Researcher: The target is a sensory transduction regulator from Ekhidna: MNYRKFSQNFAKEIGGEFREYDDTQSVIIVPLKDGRFQTVTGHIVEHSGYKREVVHLKSKVCKLTYDIPYLDCLEASKEYPYTKFIVEDGFLKVEAINFLVNLKDKMVKEMILEIAQHADDWELKITGKDIH

The starting nanobody, numbered sequentially, is: QWQLVESGGGLVQAGGSLRLSCTASGFDFSDAFMGWYRQTAGNEREWVAFISTNGSTKYADSVKGRFTISRDNAKNTVYLQMNSLKPEDTAVYYCAALEARSGDRSWGQGTPVTVSS

Modelled complex:
Amino acid sequence: MNYRKFSQNFAKEIGGEFREYDDTQSVIIVPLKDGRFQTVTGHIVEHSGYKREVVHLKSKVCKLTYDIPYLDCLEASKEYPYTKFIVEDGFLKVEAINFLVNLKDKMVKEMILEIAQHADDWELKITGKDIH
Amino acid sequence: QWQLVESGGGLVQAGGSLRLSCTASGFDFSDAFMGWYRQTAGNEREWVAFISTNGSTKYADSVKGRFTISRDNAKNTVYLQMNSLKPEDTAVYYCAALEARSGDRSWGQGTPVTVSS
């Protein structure tokens, strides 16, 4: 799979936008309900341990300076087949990784939509409590 | 790092017009999805309008035909032209950004708009 072309085509399919930064990373802007949007960054990279290509997707939730309900996040991870929470570079993010050989295009589309919705839901839960 | 500053709010009579501005600094404005939201006391913020990096626009049903969002990338500014204002439009208006590259969201401090009957 050429992830760049896949991402361009999928962004058009869902009424979103595609942006590219450097030759190694593509961003899909996923439209959600009520005028909301969420970014999903992704690329195909060789996993260093298994020496196989993976589809690697991330979406940012919020800064770790917020009061993060880590236990609730762990419980929620049980409900999503592709998505898990990670902490990276001072941010709470959601991540999806799977071996490219195991994935059909339909599954990568599901991963992108799930991660976008999951990240946006938790961003709203954590930062959108109207105390701001 | 980066900031959004709204201006142009105030008191206006029903049927009148206001133009809100939101100036951005500290990030690549041309790479940002910009929006306007509004909030009344005790309620969640309500989406009003959105403009993408390529200039595509979308509006909440309650403001279609009366409000226009636009952007000037050279000035790092997004505008909300509000015409035919109603008392129901009274709220604090917030500018919002989603930077495509970073996935960062930012909110302005808000500018109050009061529409008197």

Modeller: The structures, and whether each mutation strengthens, weakens or preserves binding, are computed rather than measured.

Researcher: In the binder's CDR3, R105 forms salt bridges with target D120 and E123 and hydrogen bonds with Q38 and the F37 backbone. Is R105Y predicted to be better, worse or a tie?

Modeller: A tie. Tyrosine keeps only the F37 bond. New contacts elsewhere, including binder A100's backbone bonding to target T39, may compensate.

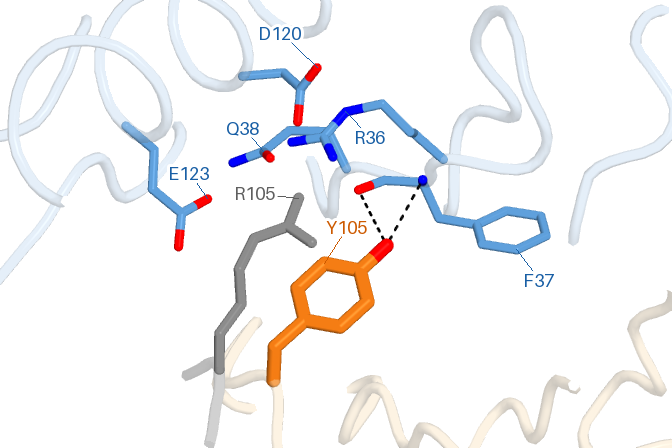
R105Y near target R36, F37, D120 and E123, with the old side chain gray, the new one orange and target residues blue. Dashes in these pictures mark polar contacts in a single prediction; the description keeps to bonds found in a majority of the models.

Researcher: CDR3's R101 rests on target Y21 and pairs with D22. What's the predicted outcome of R101M?

Modeller: No meaningful shift. Methionine preserves the packing and a backbone bond to Y21, so the salt bridge seems dispensable.

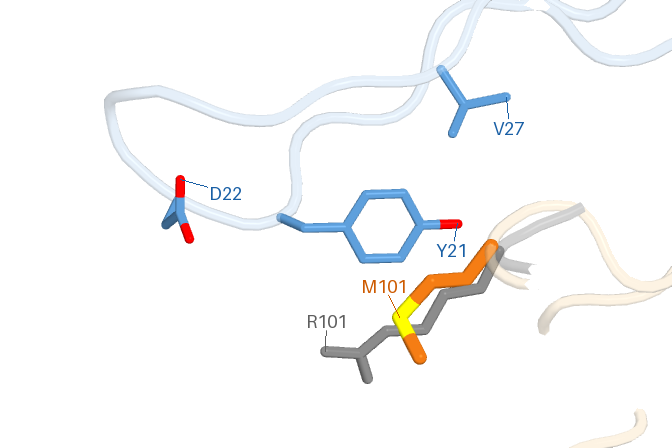
R101M with target Y21, D22 and V27.

Researcher: CDR3's S102 bonds through its backbone to target K60. Would S102T likely compromise the binder's hold?

Modeller: Unlikely; the predicted hold stays the same. The bond survives, presumably because it doesn't involve the side chain.

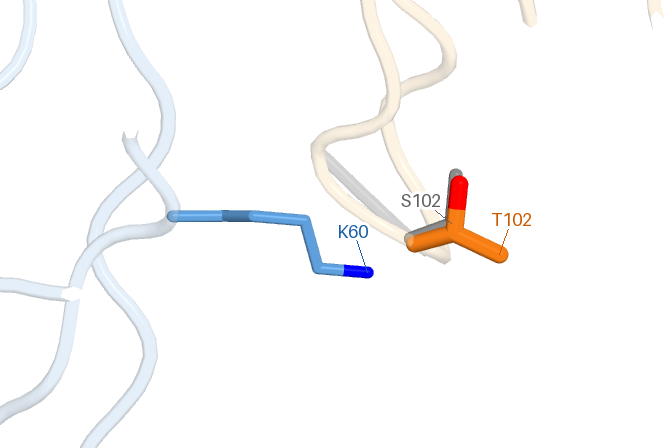
S102T beside target K60.

Researcher: CDR2's F50 lies against target F37. True or false: F50E, together with S102D at that K60 contact, is predicted to bind less tightly than the start.

Modeller: False; modelled binding is roughly equal. Both contacts persist, and binder Y37 and W107 gain hydrogen bonds to target R36 and E123, respectively, without net benefit.

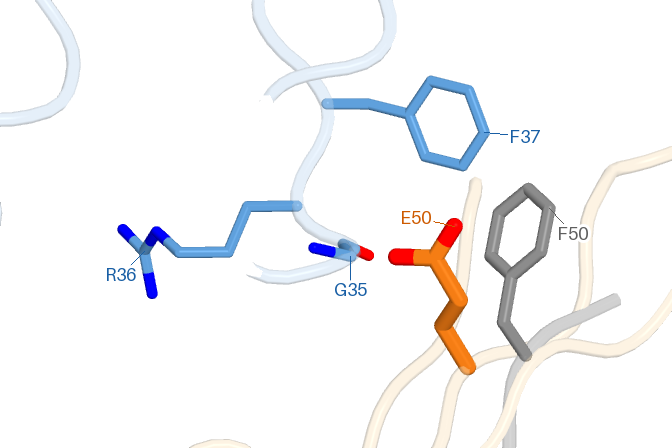
F50E with target G35, R36 and F37.

Researcher: CDR3's A100 touches target I29. How do the predictions tag A100D: better, worse or tie?

Modeller: Far worse. No reliable bound arrangement emerges, so the new contacts are unknown. Burying a charge against hydrophobic I29 is plausibly costly.

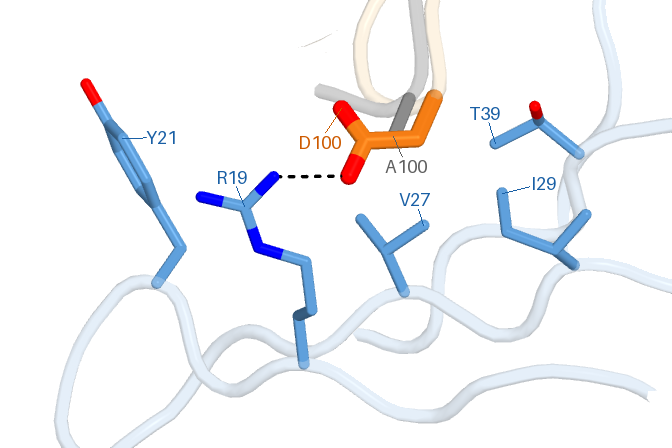
A100D with target R19, Y21, V27, I29 and T39.

Researcher: CDR1's D31 forms a salt bridge with target R19, and both touches and hydrogen-bonds to Y21. What does D31T do to binding?

Modeller: It brings a predicted reduction. Threonine makes no lasting target contact, and letting go of R19 and Y21 probably accounts for the drop.

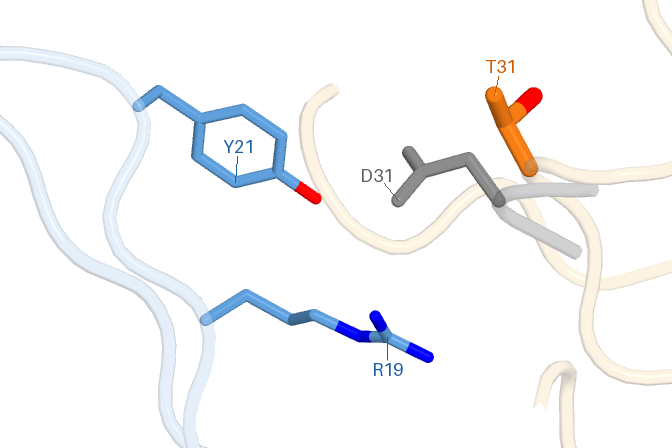
D31T beside target R19 and Y21.

Researcher: CDR3's G103 only grazes target T39 and K60. Would G103D loosen the hold?

Modeller: Probably not; the computed hold is similar. Aspartate contacts and hydrogen-bonds to both, but binder L98 loses target T39 and binder N54 loses target E17, perhaps cancelling the gain.

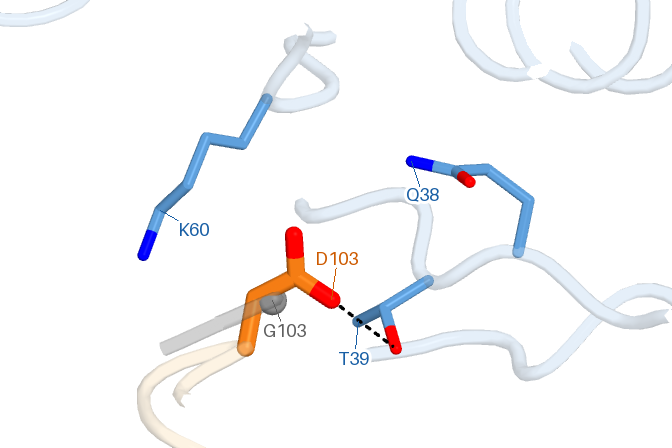
G103D with target Q38, T39 and K60.

Researcher: Back at the alanine against target I29, true or false: A100S weakens predicted binding.

Modeller: False; it is roughly unchanged. Serine only brushes I29 and its neighbours, and seems small enough to be tolerated.

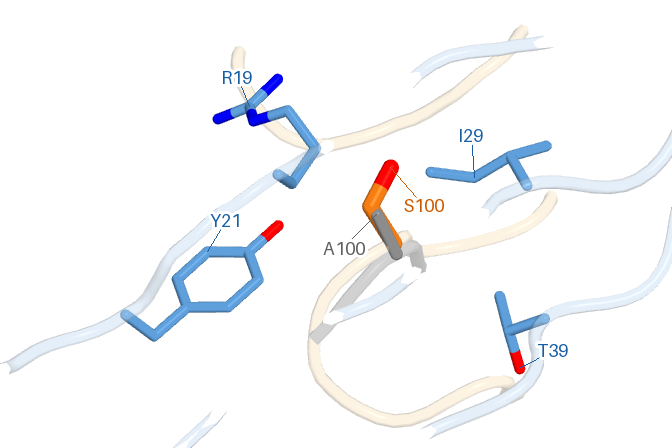
A100S with target R19, Y21, I29 and T39.

Researcher: CDR2's N54 hydrogen-bonds to target E17. Is N54D, combined with A100V at the I29 contact, better, worse or tied?

Modeller: Tied, by prediction. Valine reaches target R19, Y21 and V27 as well as I29, while aspartate puts a negative charge near E17. Extra packing might offset repulsion, but this variant can't separate the effects.

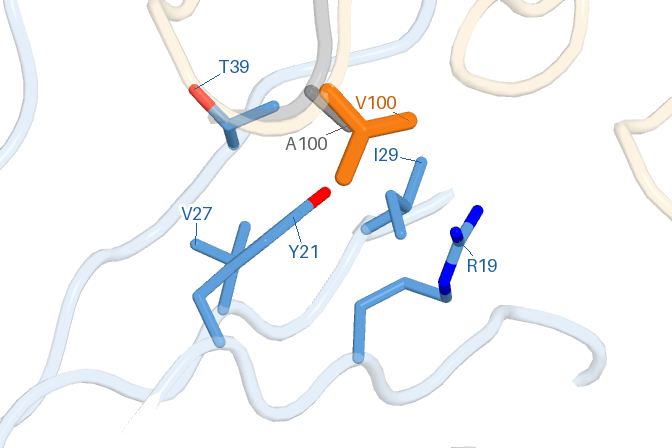
A100V with target R19, Y21, V27 and I29.

Researcher: What's the expected outcome of D31W, replacing the aspartate that engages target R19 and Y21?

Modeller: No real shift. Tryptophan gives up the salt bridge and hydrogen bond but lies against both residues. Packing can apparently substitute for polar contacts here, whereas threonine supplies neither.

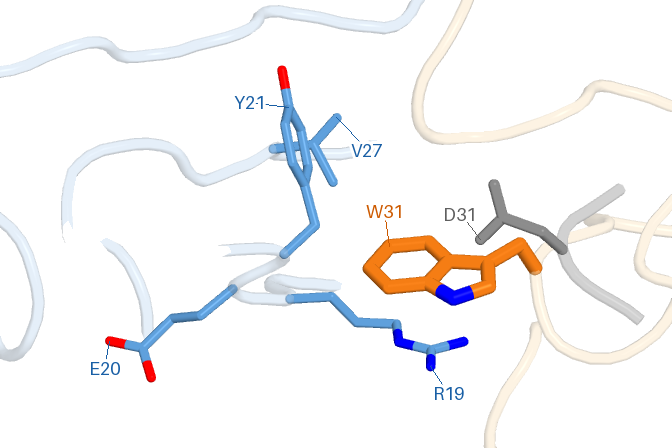
D31W with target R19, E20, Y21 and V27.

Researcher: CDR1's S30 scarcely reaches target R19. Would S30D compromise the hold?

Modeller: Unlikely; the modelled hold is about the same. Aspartate finds no stable partner, suggesting a peripheral position. The start remains the best design so far.

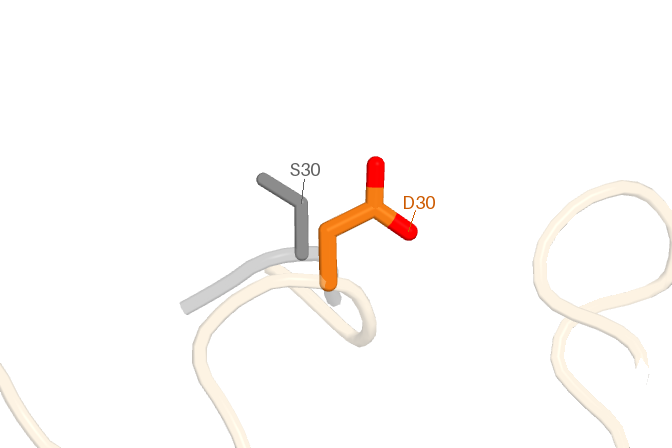
S30D, with no target residue near enough to show.

Researcher: CDR2's S52 hydrogen-bonds to target E17. True or false: the S52Y variant binds less tightly than the best design so far.

Modeller: False; it is predicted to bind more tightly, and S52Y is carried forward. Tyrosine bonds to the backbone of target G15 and covers G16, E17 and F37, while binder T53 gains contact with E17. This broader fit probably outweighs the E17 hydrogen bonds lost by binder positions 52 and 54.

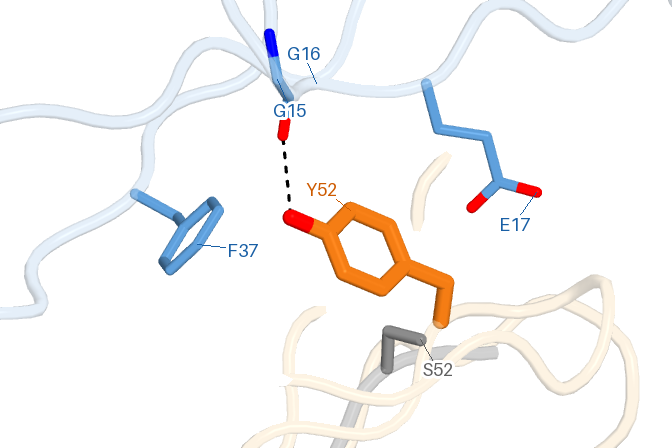
S52Y with target G15, G16, E17 and F37.

Researcher: In that design, CDR1's F33 sits against target I29 and F37. Is F33Y better, worse or a tie?

Modeller: Far worse, in the prediction. Tyrosine bonds to target E17 and touches R19 and I29, but leaves F37. Binder Y52 and T53 also lose contacts with E17, so accommodating the hydroxyl may disturb CDR2's fit.

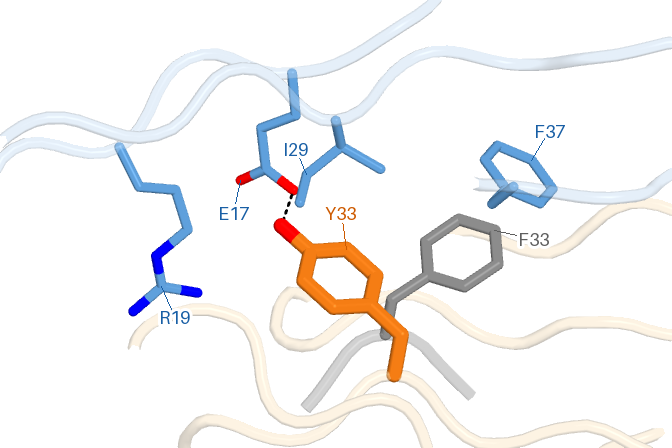
F33Y with target E17, R19, I29 and F37.

Researcher: In the S52Y design, binder R105 bonds to the target's F37 backbone and lies along D130, I131 and H132, pairing with D130. What's the outcome of R105K?

Modeller: A predicted improvement, so it is kept. Lysine retains the F37 bond, bonds to target Q38 and forms salt bridges with D120 and E123, despite positive R36 nearby. It may suit that acidic site better, though arginine makes these same contacts in the starting design, so they don't fully explain the gain.

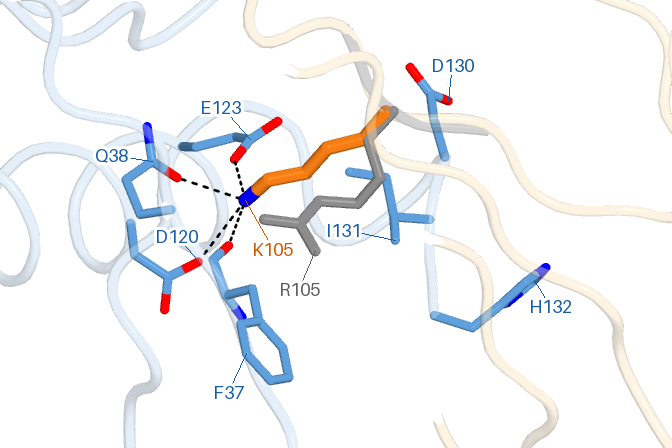
R105K with target F37, Q38, D120, E123 and D130.

Researcher: Binder A100 still touches target I29. Would A100P compromise the hold of the best design so far?

Modeller: Yes, the predicted hold is far weaker. Proline contacts target R19, Y21 and I29, but binder R101 loses its backbone bond to Y21, and CDR2 loses contacts with target G16 and E17. The rigid ring may distort CDR3.

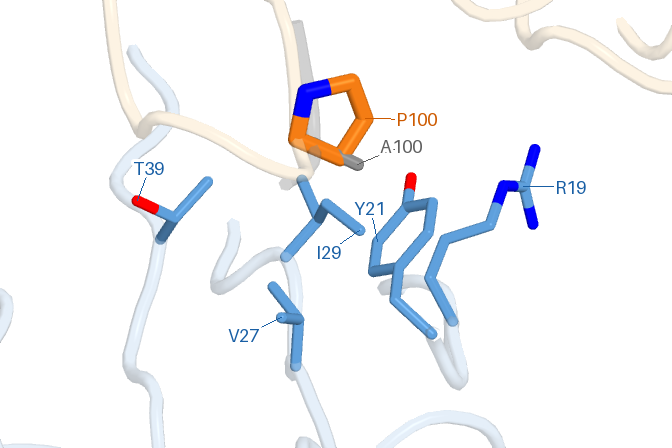
A100P with target R19, Y21, V27 and I29.

Researcher: Binder F33 now rests only on target F37, and binder N54's backbone bonds to target E17. True or false: F33L with N54D binds less tightly than the best design so far.

Modeller: False; predicted binding tightens, and both are kept. Leucine touches I29 as well as F37, and binder Y52 regains contact with F37. Aspartate preserves the backbone bond despite sharing E17's charge. Better hydrophobic fit is a plausible reason, but neither mutation appears alone, so credit belongs to the pair.

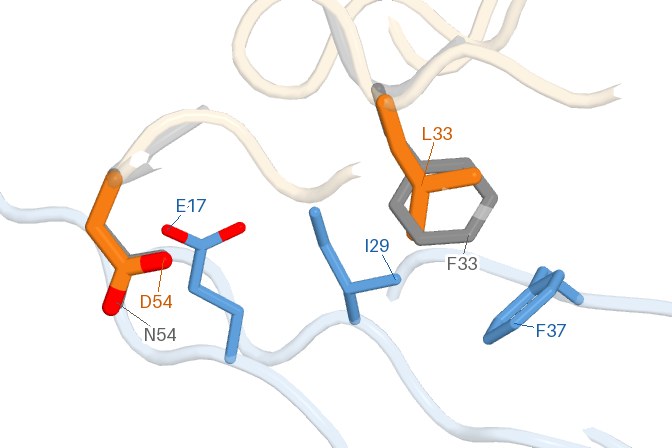
F33L and N54D with target E17, I29 and F37.

Researcher: Which design is best overall?

Modeller: The one carrying F33L, S52Y, N54D and R105K. It is predicted to bind far better than the start, with a confidently modelled interface: QWQLVESGGGLVQAGGSLRLSCTASGFDFSDALMGWYRQTAGNEREWVAFIYTDGSTKYADSVKGRFTISRDNAKNTVYLQMNSLKPEDTAVYYCAALEARSGDKSWGQGTPVTVSS

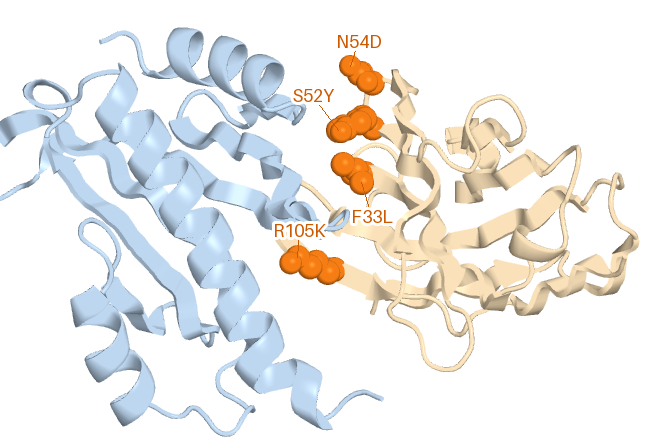
The final complex, with the target pale blue, the binder pale orange and side chains that differ from the start as orange spheres.

Researcher: What does this target want from a binder?

Modeller: The predictions favor hydrophobic cover over target I29 and F37, supplied by binder L33, F50, L98 and A100. Around that patch, they favor tyrosine at 52 spanning target G15 to E17, and lysine at 105 reaching the target's helical D120 and E123. Position 31 should engage target R19 and Y21, which aspartate and tryptophan both do. Positions 101 and 102 bond through their backbones and tolerate the replacements tried.

At 100, alanine or serine fits, as does valine alongside N54D. The predictions argue against aspartate or proline there, threonine at 31, and tyrosine at 33, at least with binder Y52 present.